The target is a DUF2185 domain-containing protein from Comamonadaceae, possibly a single domain of it.

Target sequence: MTWNFLQPRNLAVITTNRVVAGENEVLHVSHDEDDGGWQFLDGAAFAEADALVVGLGRMIDSDPTLAELADLPEGFVAKRRSKSDAWVRERRV

Starting nanobody, numbered sequentially along the chain: QVQLQESGGGLVQAGESLRLSCAASGGISSFYGLGWFRQAPGKEREFVASIYRDRPNTYAMDFVKGRFTISRDNSKNTLYLQMNSLKPEDTAVYYCAAKNRRSLSWVESGIDYWGQGTQVTVSS

The predicted pose of the binder on its target:
């Protein structure tokens, strides 16, 4: 698989225990304007205890459909209703 | 002006433990986030672990989870990294870092202060 992200595979990114366990799909992705960080979330509410830090490469290896978001600009979010639906991008307000 | 100073690095054998300390001249309680990075020879600096002023949890990368523990002591203005079960792959210069941002992400451009680094060498 070609690595299309500007960020390296070992960049620390945010996800949740439910996503890592394979219980929920990644449906909400943000590329934060504040510090350039990334979050890969299922869109459901979660407690801070559920948040995990993993390498960006691990997220892409587990769900290659995330590679499409390599060009998501800082300050944007991408959302989809399911893994089979297209991403809809929007600027975070 | 804020200065961060690491200490506690050294040479150890695989399987042993070290505790790193980071002292902050302006006090550690003034930052939202405190963290540790490391840089092995010939490699990019990488995030290791973080702790926040206003969050109950700590965070650590997969490659150290279960072995490294980040903590803080506000009364001593000191950030710690307890490193257990050390491996040769953990050999690196370790840096403390501080930021005034609420994000859980640790992108280097978002980090406000860096320490000078302390060498950790793990022999097999």
């Amino acid at each position: 698989m070609t690595w299309n992200f500007l960020q390296p595979r070992n960049l620390a990114v945010i996800t949740t225990n439910r996503v890592v366990a394979g219980e929920n799909e990644v449906l909400h992705v943000s590329h934060d304007e504040d510090d350039g960080g990334w979050q890969f979330l299922d869109g459901a509410a979660f407690a801070e205890a559920d948040a995990l830090v993993v390498g960006l490469g691990r997220m892409i290896d587990s769900d290659p459909t995330l590679a499409e978001l390599a060009d998501l600009p800082e300050g944007f979010v991408a959302k989809r209703r399911s893994k089979s639906d297209a991403w809809v991008r929007e600027r975070r307000v | 002006q804020v200065q961060l100073q690491e200490s506690g690095g050294g040479l150890v054998q695989a399987g042993e433990s070290l505790r790193l300390s980071c002292a902050a001249s302006g006090g550690i309680s003034s930052f939202y986030g405190l963290g540790w990075f490391r840089q092995a020879p010939g490699k990019e600096r990488e995030f290791v672990a973080s702790i926040y002023r206003d969050r109950p949890n700590t965070y650590a990368m997969d490659f150290v989870k279960g072995r490294f523990t980040i903590s803080r002591d506000n009364s001593k203005n000191t950030l710690y990294l307890q490193m257990n079960s050390l491996k040769p792959e953990d050999t690196a210069v370790y840096y403390c870092a501080a930021k005034n941002r609420r994000s859980l992400s640790w992108v280097e451009s978002g980090i406000d202060y860096w320490g000078q680094g302390t060498q950790v060498t793990v022999s097999s």

All structures and binding outcomes here came from computational prediction, not from measurement.

## Asn57Thr

The binder's Asn57, in CDR2, only grazed the target's helical Glu48 and Ala49. With threonine there, affinity was estimated to be close to that of the starting design. Thr57 brushed the same residues, suggesting that the amide had contributed little. The swap was not kept.

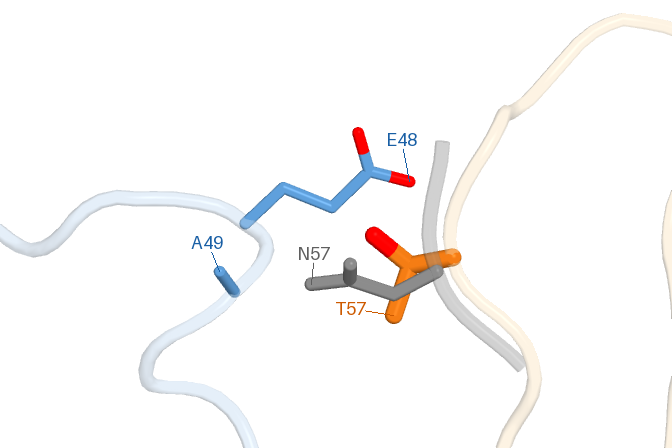
Asn57Thr beside Glu48 and Ala49, with the old side chain gray, the new one orange and target residues blue. These views use one predicted model apiece and draw its polar contacts as dashes; the description keeps to bonds found in a majority of the models.

## Ser105Lys

Ser105, in the binder's CDR3, lay lightly against target Ile14, Asp32, Asp35, Gly37 and Trp38. The lysine mutant was predicted to bind more loosely and was set aside. Lys105 formed salt bridges with Asp32, Asp34 and Asp35 and pressed against Ile14, Asp35 and Gly37. The charges matched, but fitting a long side chain here may have cost more than they repaid.

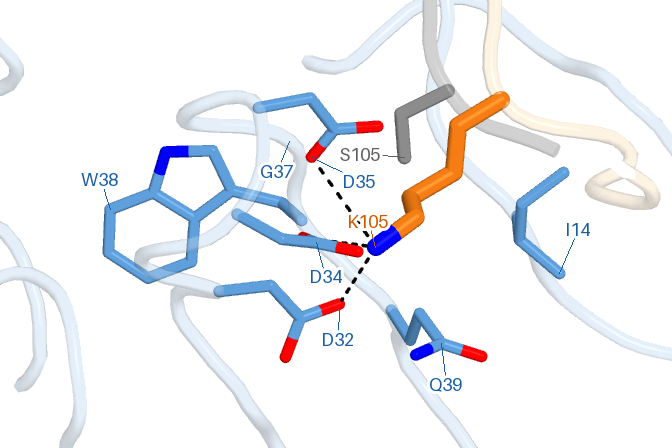
Ser105Lys with target Ile14, Asp32, Asp34, Asp35 and Gly37 to Gln39.

## Val107Leu

The binder's Val107, also in CDR3, rested on target Asp35 and Gly36. According to the model, leucine likely diminished binding, so valine stayed. Leu107 kept Gly36 but traded Asp35 for Leu11, and binder Glu46 lost its hydrogen bond to target Asn10. The longer side chain may have nudged the binder out of position.

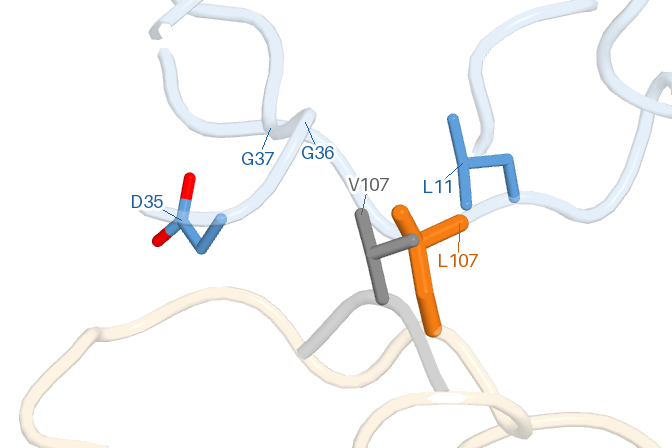
Val107Leu with target Leu11, Asp35, Gly36 and Gly37.

## Ser105Tyr

Tyrosine replaced the binder's Ser105, which skimmed the target around Ile14, Asp35 and Gly37. Estimated affinity was lower than that of the best design so far, and the swap was dropped. Tyr105 leaned on target Ile14, Asp32, Asp35 and Gly37 and hydrogen-bonded to Gln39. However, the binder lost the contacts from Glu46 to Asn10, Arg101 to Asp35 and Leu104 to Ile14. The ring seemed to make room at other residues' expense.

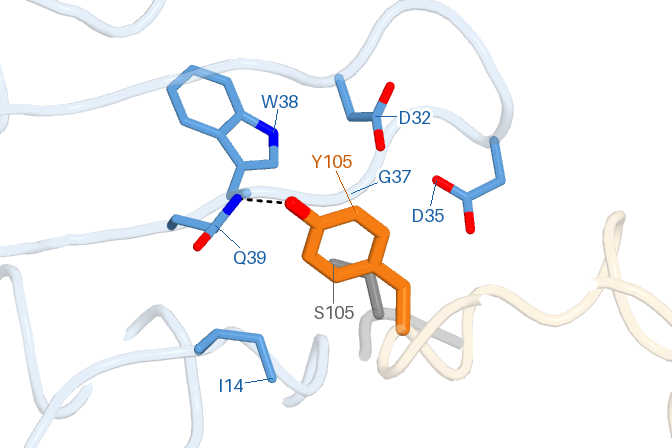
Ser105Tyr with target Ile14, Asp32, Asp35 and Gly37 to Gln39.

## Tyr59Val

Tyr59, in the binder's CDR2, lay against Val53 on a target strand. The valine mutant was predicted to hold the target less tightly and was not kept. Val59 still touched Val53. Binder Arg55 exchanged its salt bridge with target Glu48 for a backbone hydrogen bond, and binder Ser105 gained a hydrogen bond to Asp35. Losing the ring's broad surface and that charge pair probably outweighed the gains.

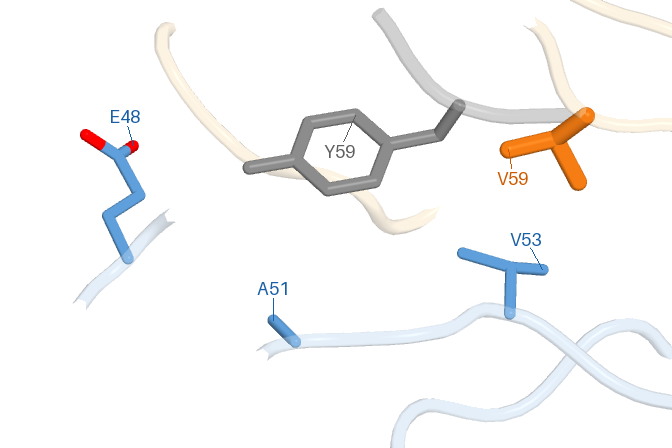
Tyr59Val with target Glu48, Ala51 and Val53.

## Arg55Tyr

The binder's Arg55, in CDR2, lay along target Glu48 and formed a salt bridge with it. By the model's account, tyrosine likely weakened binding greatly, and arginine stayed. The mutant could not be placed reliably, so its contacts were unknown. A neutral ring cannot replace the charge pair, which may have anchored this loop.

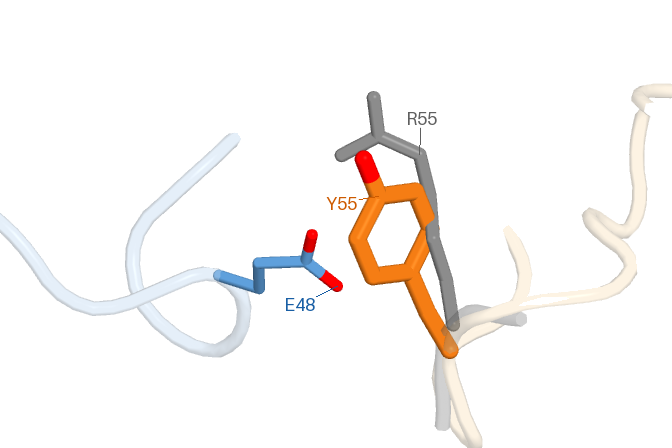
Arg55Tyr laid onto the earlier design's pose, beside target Glu48.

## Arg101Lys

Arg101, in the binder's CDR3, touched target Asp34 and Asp35, holding Asp34 by a salt bridge and a backbone hydrogen bond. The lysine mutant's affinity was estimated to be near that of the best design so far. Lys101 only brushed the aspartates, so those bonds may have mattered little, or a nearby positive charge may have sufficed. Arginine was retained.

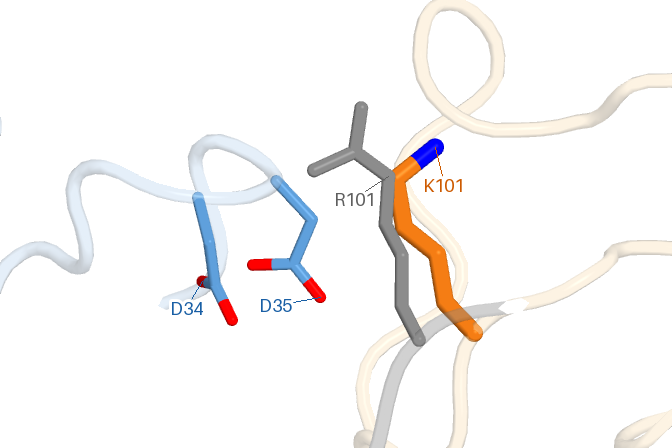
Arg101Lys with target Asp34 and Asp35.

## Asn57Gly

Glycine replaced the binder's Asn57, removing the side chain that skimmed target Glu48 and Ala49. Predicted binding was looser, and the swap was discarded. Gly57 grazed only Glu48. Binder Glu46 lost its hydrogen bond to target Asn10, while binder Ser105 gained one to the Trp38 backbone. Since threonine had been tolerated, glycine's flexibility may have unsettled CDR2.

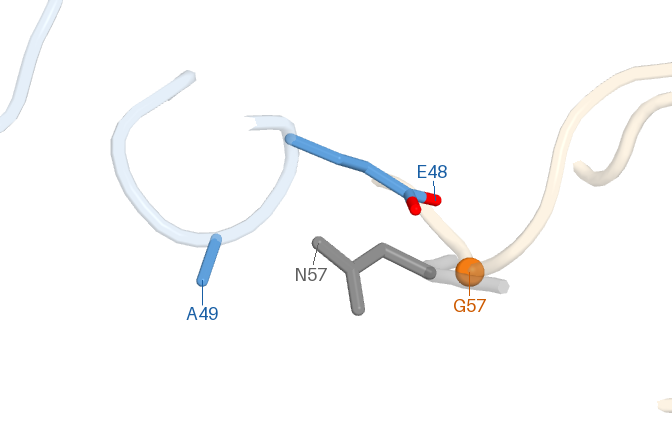
Asn57Gly with target Glu48 and Ala49.

## Ser103Tyr

The binder's Ser103, in CDR3, hydrogen-bonded to Asp35 in the target's acidic loop. The model indicated that tyrosine likely cut binding sharply, so serine stayed. No dependable bound arrangement emerged. Tyrosine also has a hydroxyl, but carries it much farther from the backbone, and its ring probably could not fit where serine met the aspartate.

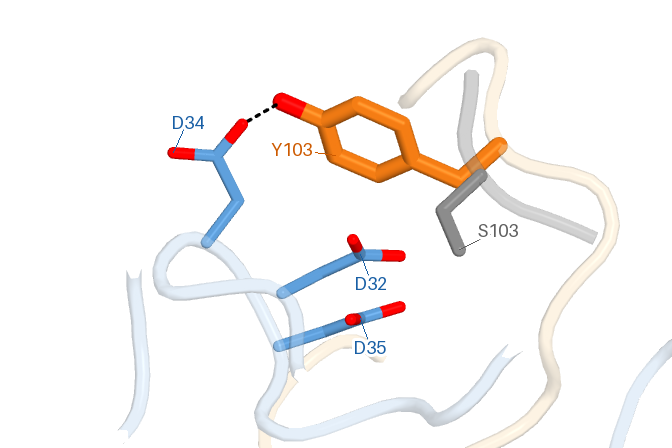
Ser103Tyr with target Asp32, Asp34 and Asp35.

## Asn57Ser

Serine took the place of the binder's Asn57, at the fringe of target Glu48 and Ala49. Estimated affinity was about level with the best design so far, which stood unchanged. Ser57 made the same faint contacts. Any of the small polar side chains tried here seemed adequate.

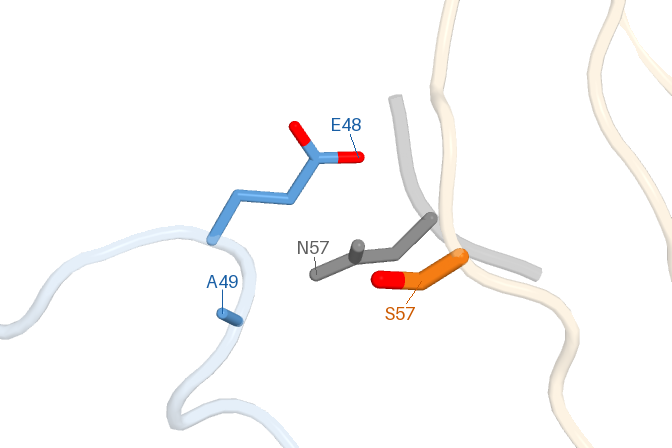
Asn57Ser with target Glu48 and Ala49.

## Ile28Leu

Ile28, in the binder's CDR1, had no lasting contact with the target. The leucine mutant was predicted to bind much like the best design so far and was not adopted. Leu28 also stayed clear, so this conservative swap probably gave the interface nothing to respond to.

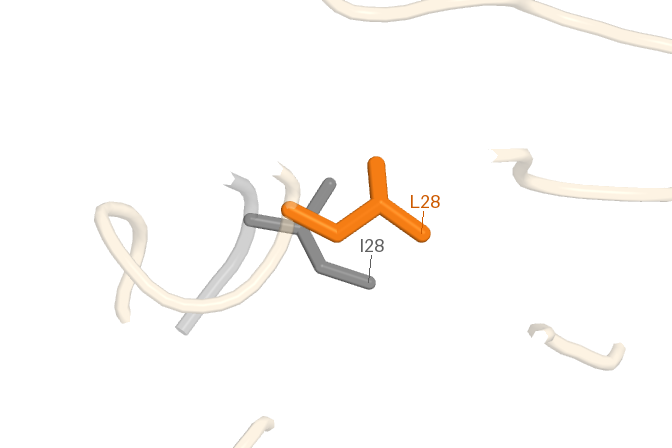
Ile28Leu, with no target residue near enough to be drawn.

## Val107His

Histidine replaced the binder's Val107, which sat against target Asp35 and Gly36. In the model, this likely reduced binding, and the swap was dropped. Like leucine, His107 touched Leu11 and Gly36 but left Asp35. A new hydrogen bond from binder Ser109 to the Asp35 backbone did not compensate. Compact valine apparently fitted better than either larger residue.

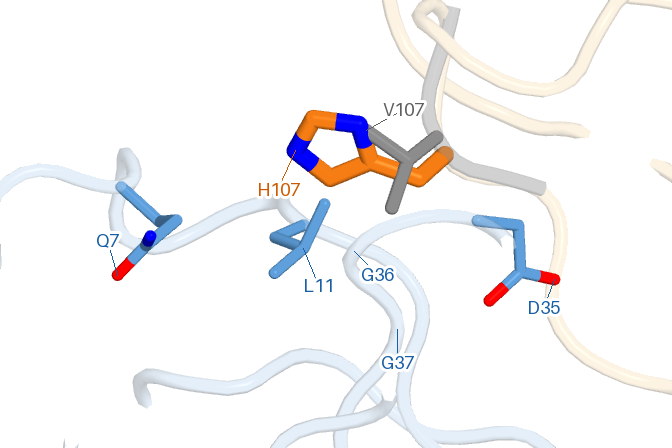
Val107His with target Gln7, Leu11 and Asp35 to Gly37.

## Ser105Asp

Aspartate replaced the binder's Ser105, whose light contacts included target Asp32 and Asp35. Affinity was estimated to be far below that of the best design so far, and the mutant was set aside. The model found no convincing placement for it. A carboxylate in this seemingly cramped spot would probably be repelled by the target's aspartates.

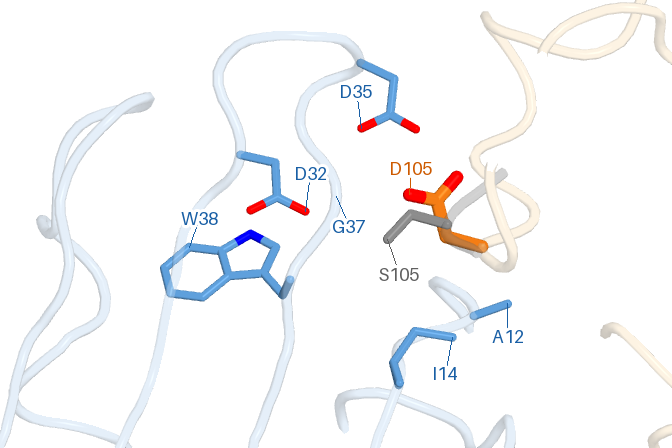
Ser105Asp with target Ala12, Ile14, Asp32, Asp35, Gly37 and Trp38.

## Gly110Arg

Gly110, in the binder's CDR3, made only glancing contact with target Asp35. The arginine mutant was predicted to bind more tightly and became the best design so far. Arg110 lay along Asp35, hydrogen-bonded to the backbone of Glu33 and Asp34, and formed a salt bridge with Glu74. Binder Ser105 also settled against Asp35. Unlike position 105, this site apparently had room for a long, positive side chain to reach the acidic surface.

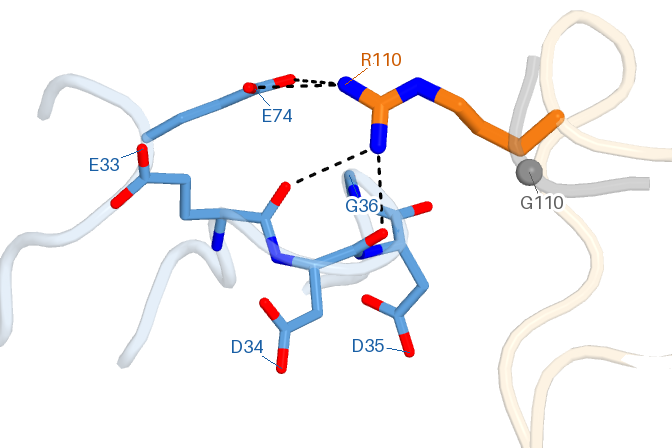
Gly110Arg with target Glu33 to Gly36 and Glu74.

## Tyr59Trp

In the design carrying Arg110, the binder's Tyr59 rested on target Ala51 and Val53 and hydrogen-bonded to the Glu48 backbone. According to the model, tryptophan likely enhanced binding, and it was carried forward.

Trp59 gave up that hydrogen bond but reached Ile14 as well as Ala51 and Val53. Binder Asp62 gained contact with target Val54 and a backbone-to-backbone hydrogen bond with Val53. Binder Ser105 gained a backbone bond to Asp35, while Arg110 lost its bond to Asp34. Taken with the valine result, this suggested that the hydrophobic patch rewarded broad coverage.

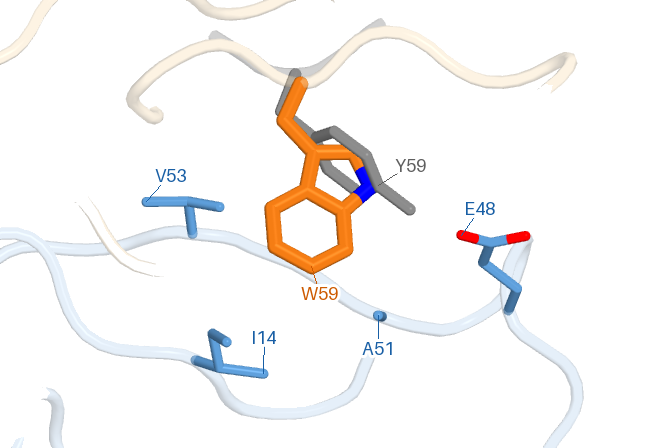
Tyr59Trp with target Ile14, Glu48, Ala51 and Val53.

## Ser105Gly

With Arg110 and Trp59 in place, the binder's Ser105 sat against target Asp35 and hydrogen-bonded to it through both side chain and backbone. The glycine mutant's affinity was estimated to be higher than that of the best design so far, and the swap was kept.

Gly105 preserved the backbone bond. Binder Leu104 regained target Ile14 and Arg110 recovered its bond to the Asp34 backbone, although binder Asp62 lost its contacts with Val53 and Val54. Removing the side chain probably let CDR3 seat more closely, consistent with the poorer predictions for every larger replacement.

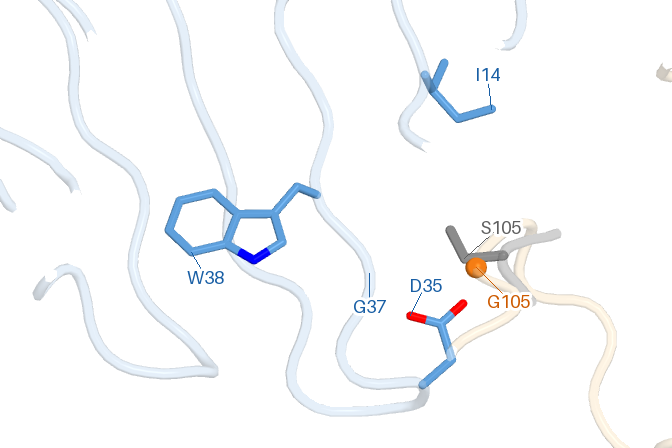
Ser105Gly with target Ile14, Asp35, Gly37 and Trp38.

## The final design

The best design overall combined Gly110Arg, Tyr59Trp and Ser105Gly. It was predicted to bind far better than the starting nanobody, with a confidently modelled interface.

Final sequence: QVQLQESGGGLVQAGESLRLSCAASGGISSFYGLGWFRQAPGKEREFVASIYRDRPNTWAMDFVKGRFTISRDNSKNTLYLQMNSLKPEDTAVYYCAAKNRRSLGWVESRIDYWGQGTQVTVSS

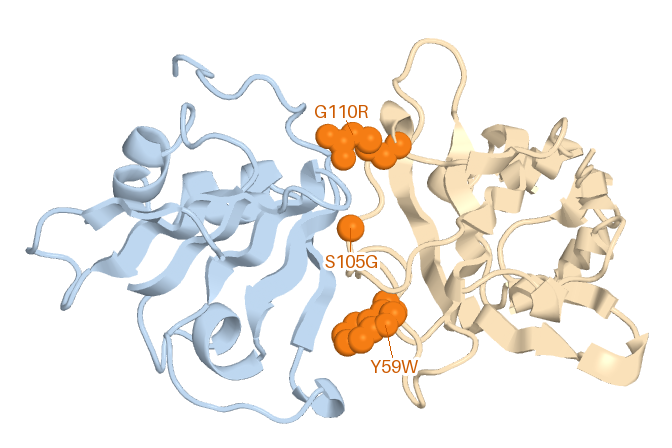
The final complex, with the target pale blue, the binder pale orange and side chains that differ from the start as orange spheres.

## What this target wants

At the target's acidic loop, the predictions favored a close-fitting CDR3: arginine at binder position 110 to reach Glu33, Asp34, Asp35 and Glu74, a small hydrogen-bonding serine at 103, glycine at 105 and compact valine at 107. Either arginine or lysine served at 101.

On the target's hydrophobic strands, they favored a large aromatic at binder position 59, covering Ala51 and Val53, with Arg55 nearby to pair with Glu48. Binder Phe47 and Met61 also covered Ala12 and Val53, Leu104 met Ile14, and Asp62 paired with Arg58, though none of these was varied.

The predictions argued against added bulk at binder positions 103, 105 and 107, and especially against negative charge at 105. They also disfavored removing the charge at 55, shrinking 59 or putting glycine at 57, where small polar residues were interchangeable. Extra contacts alone were no guarantee of better predicted binding: the side chain apparently had to fit without displacing its neighbors.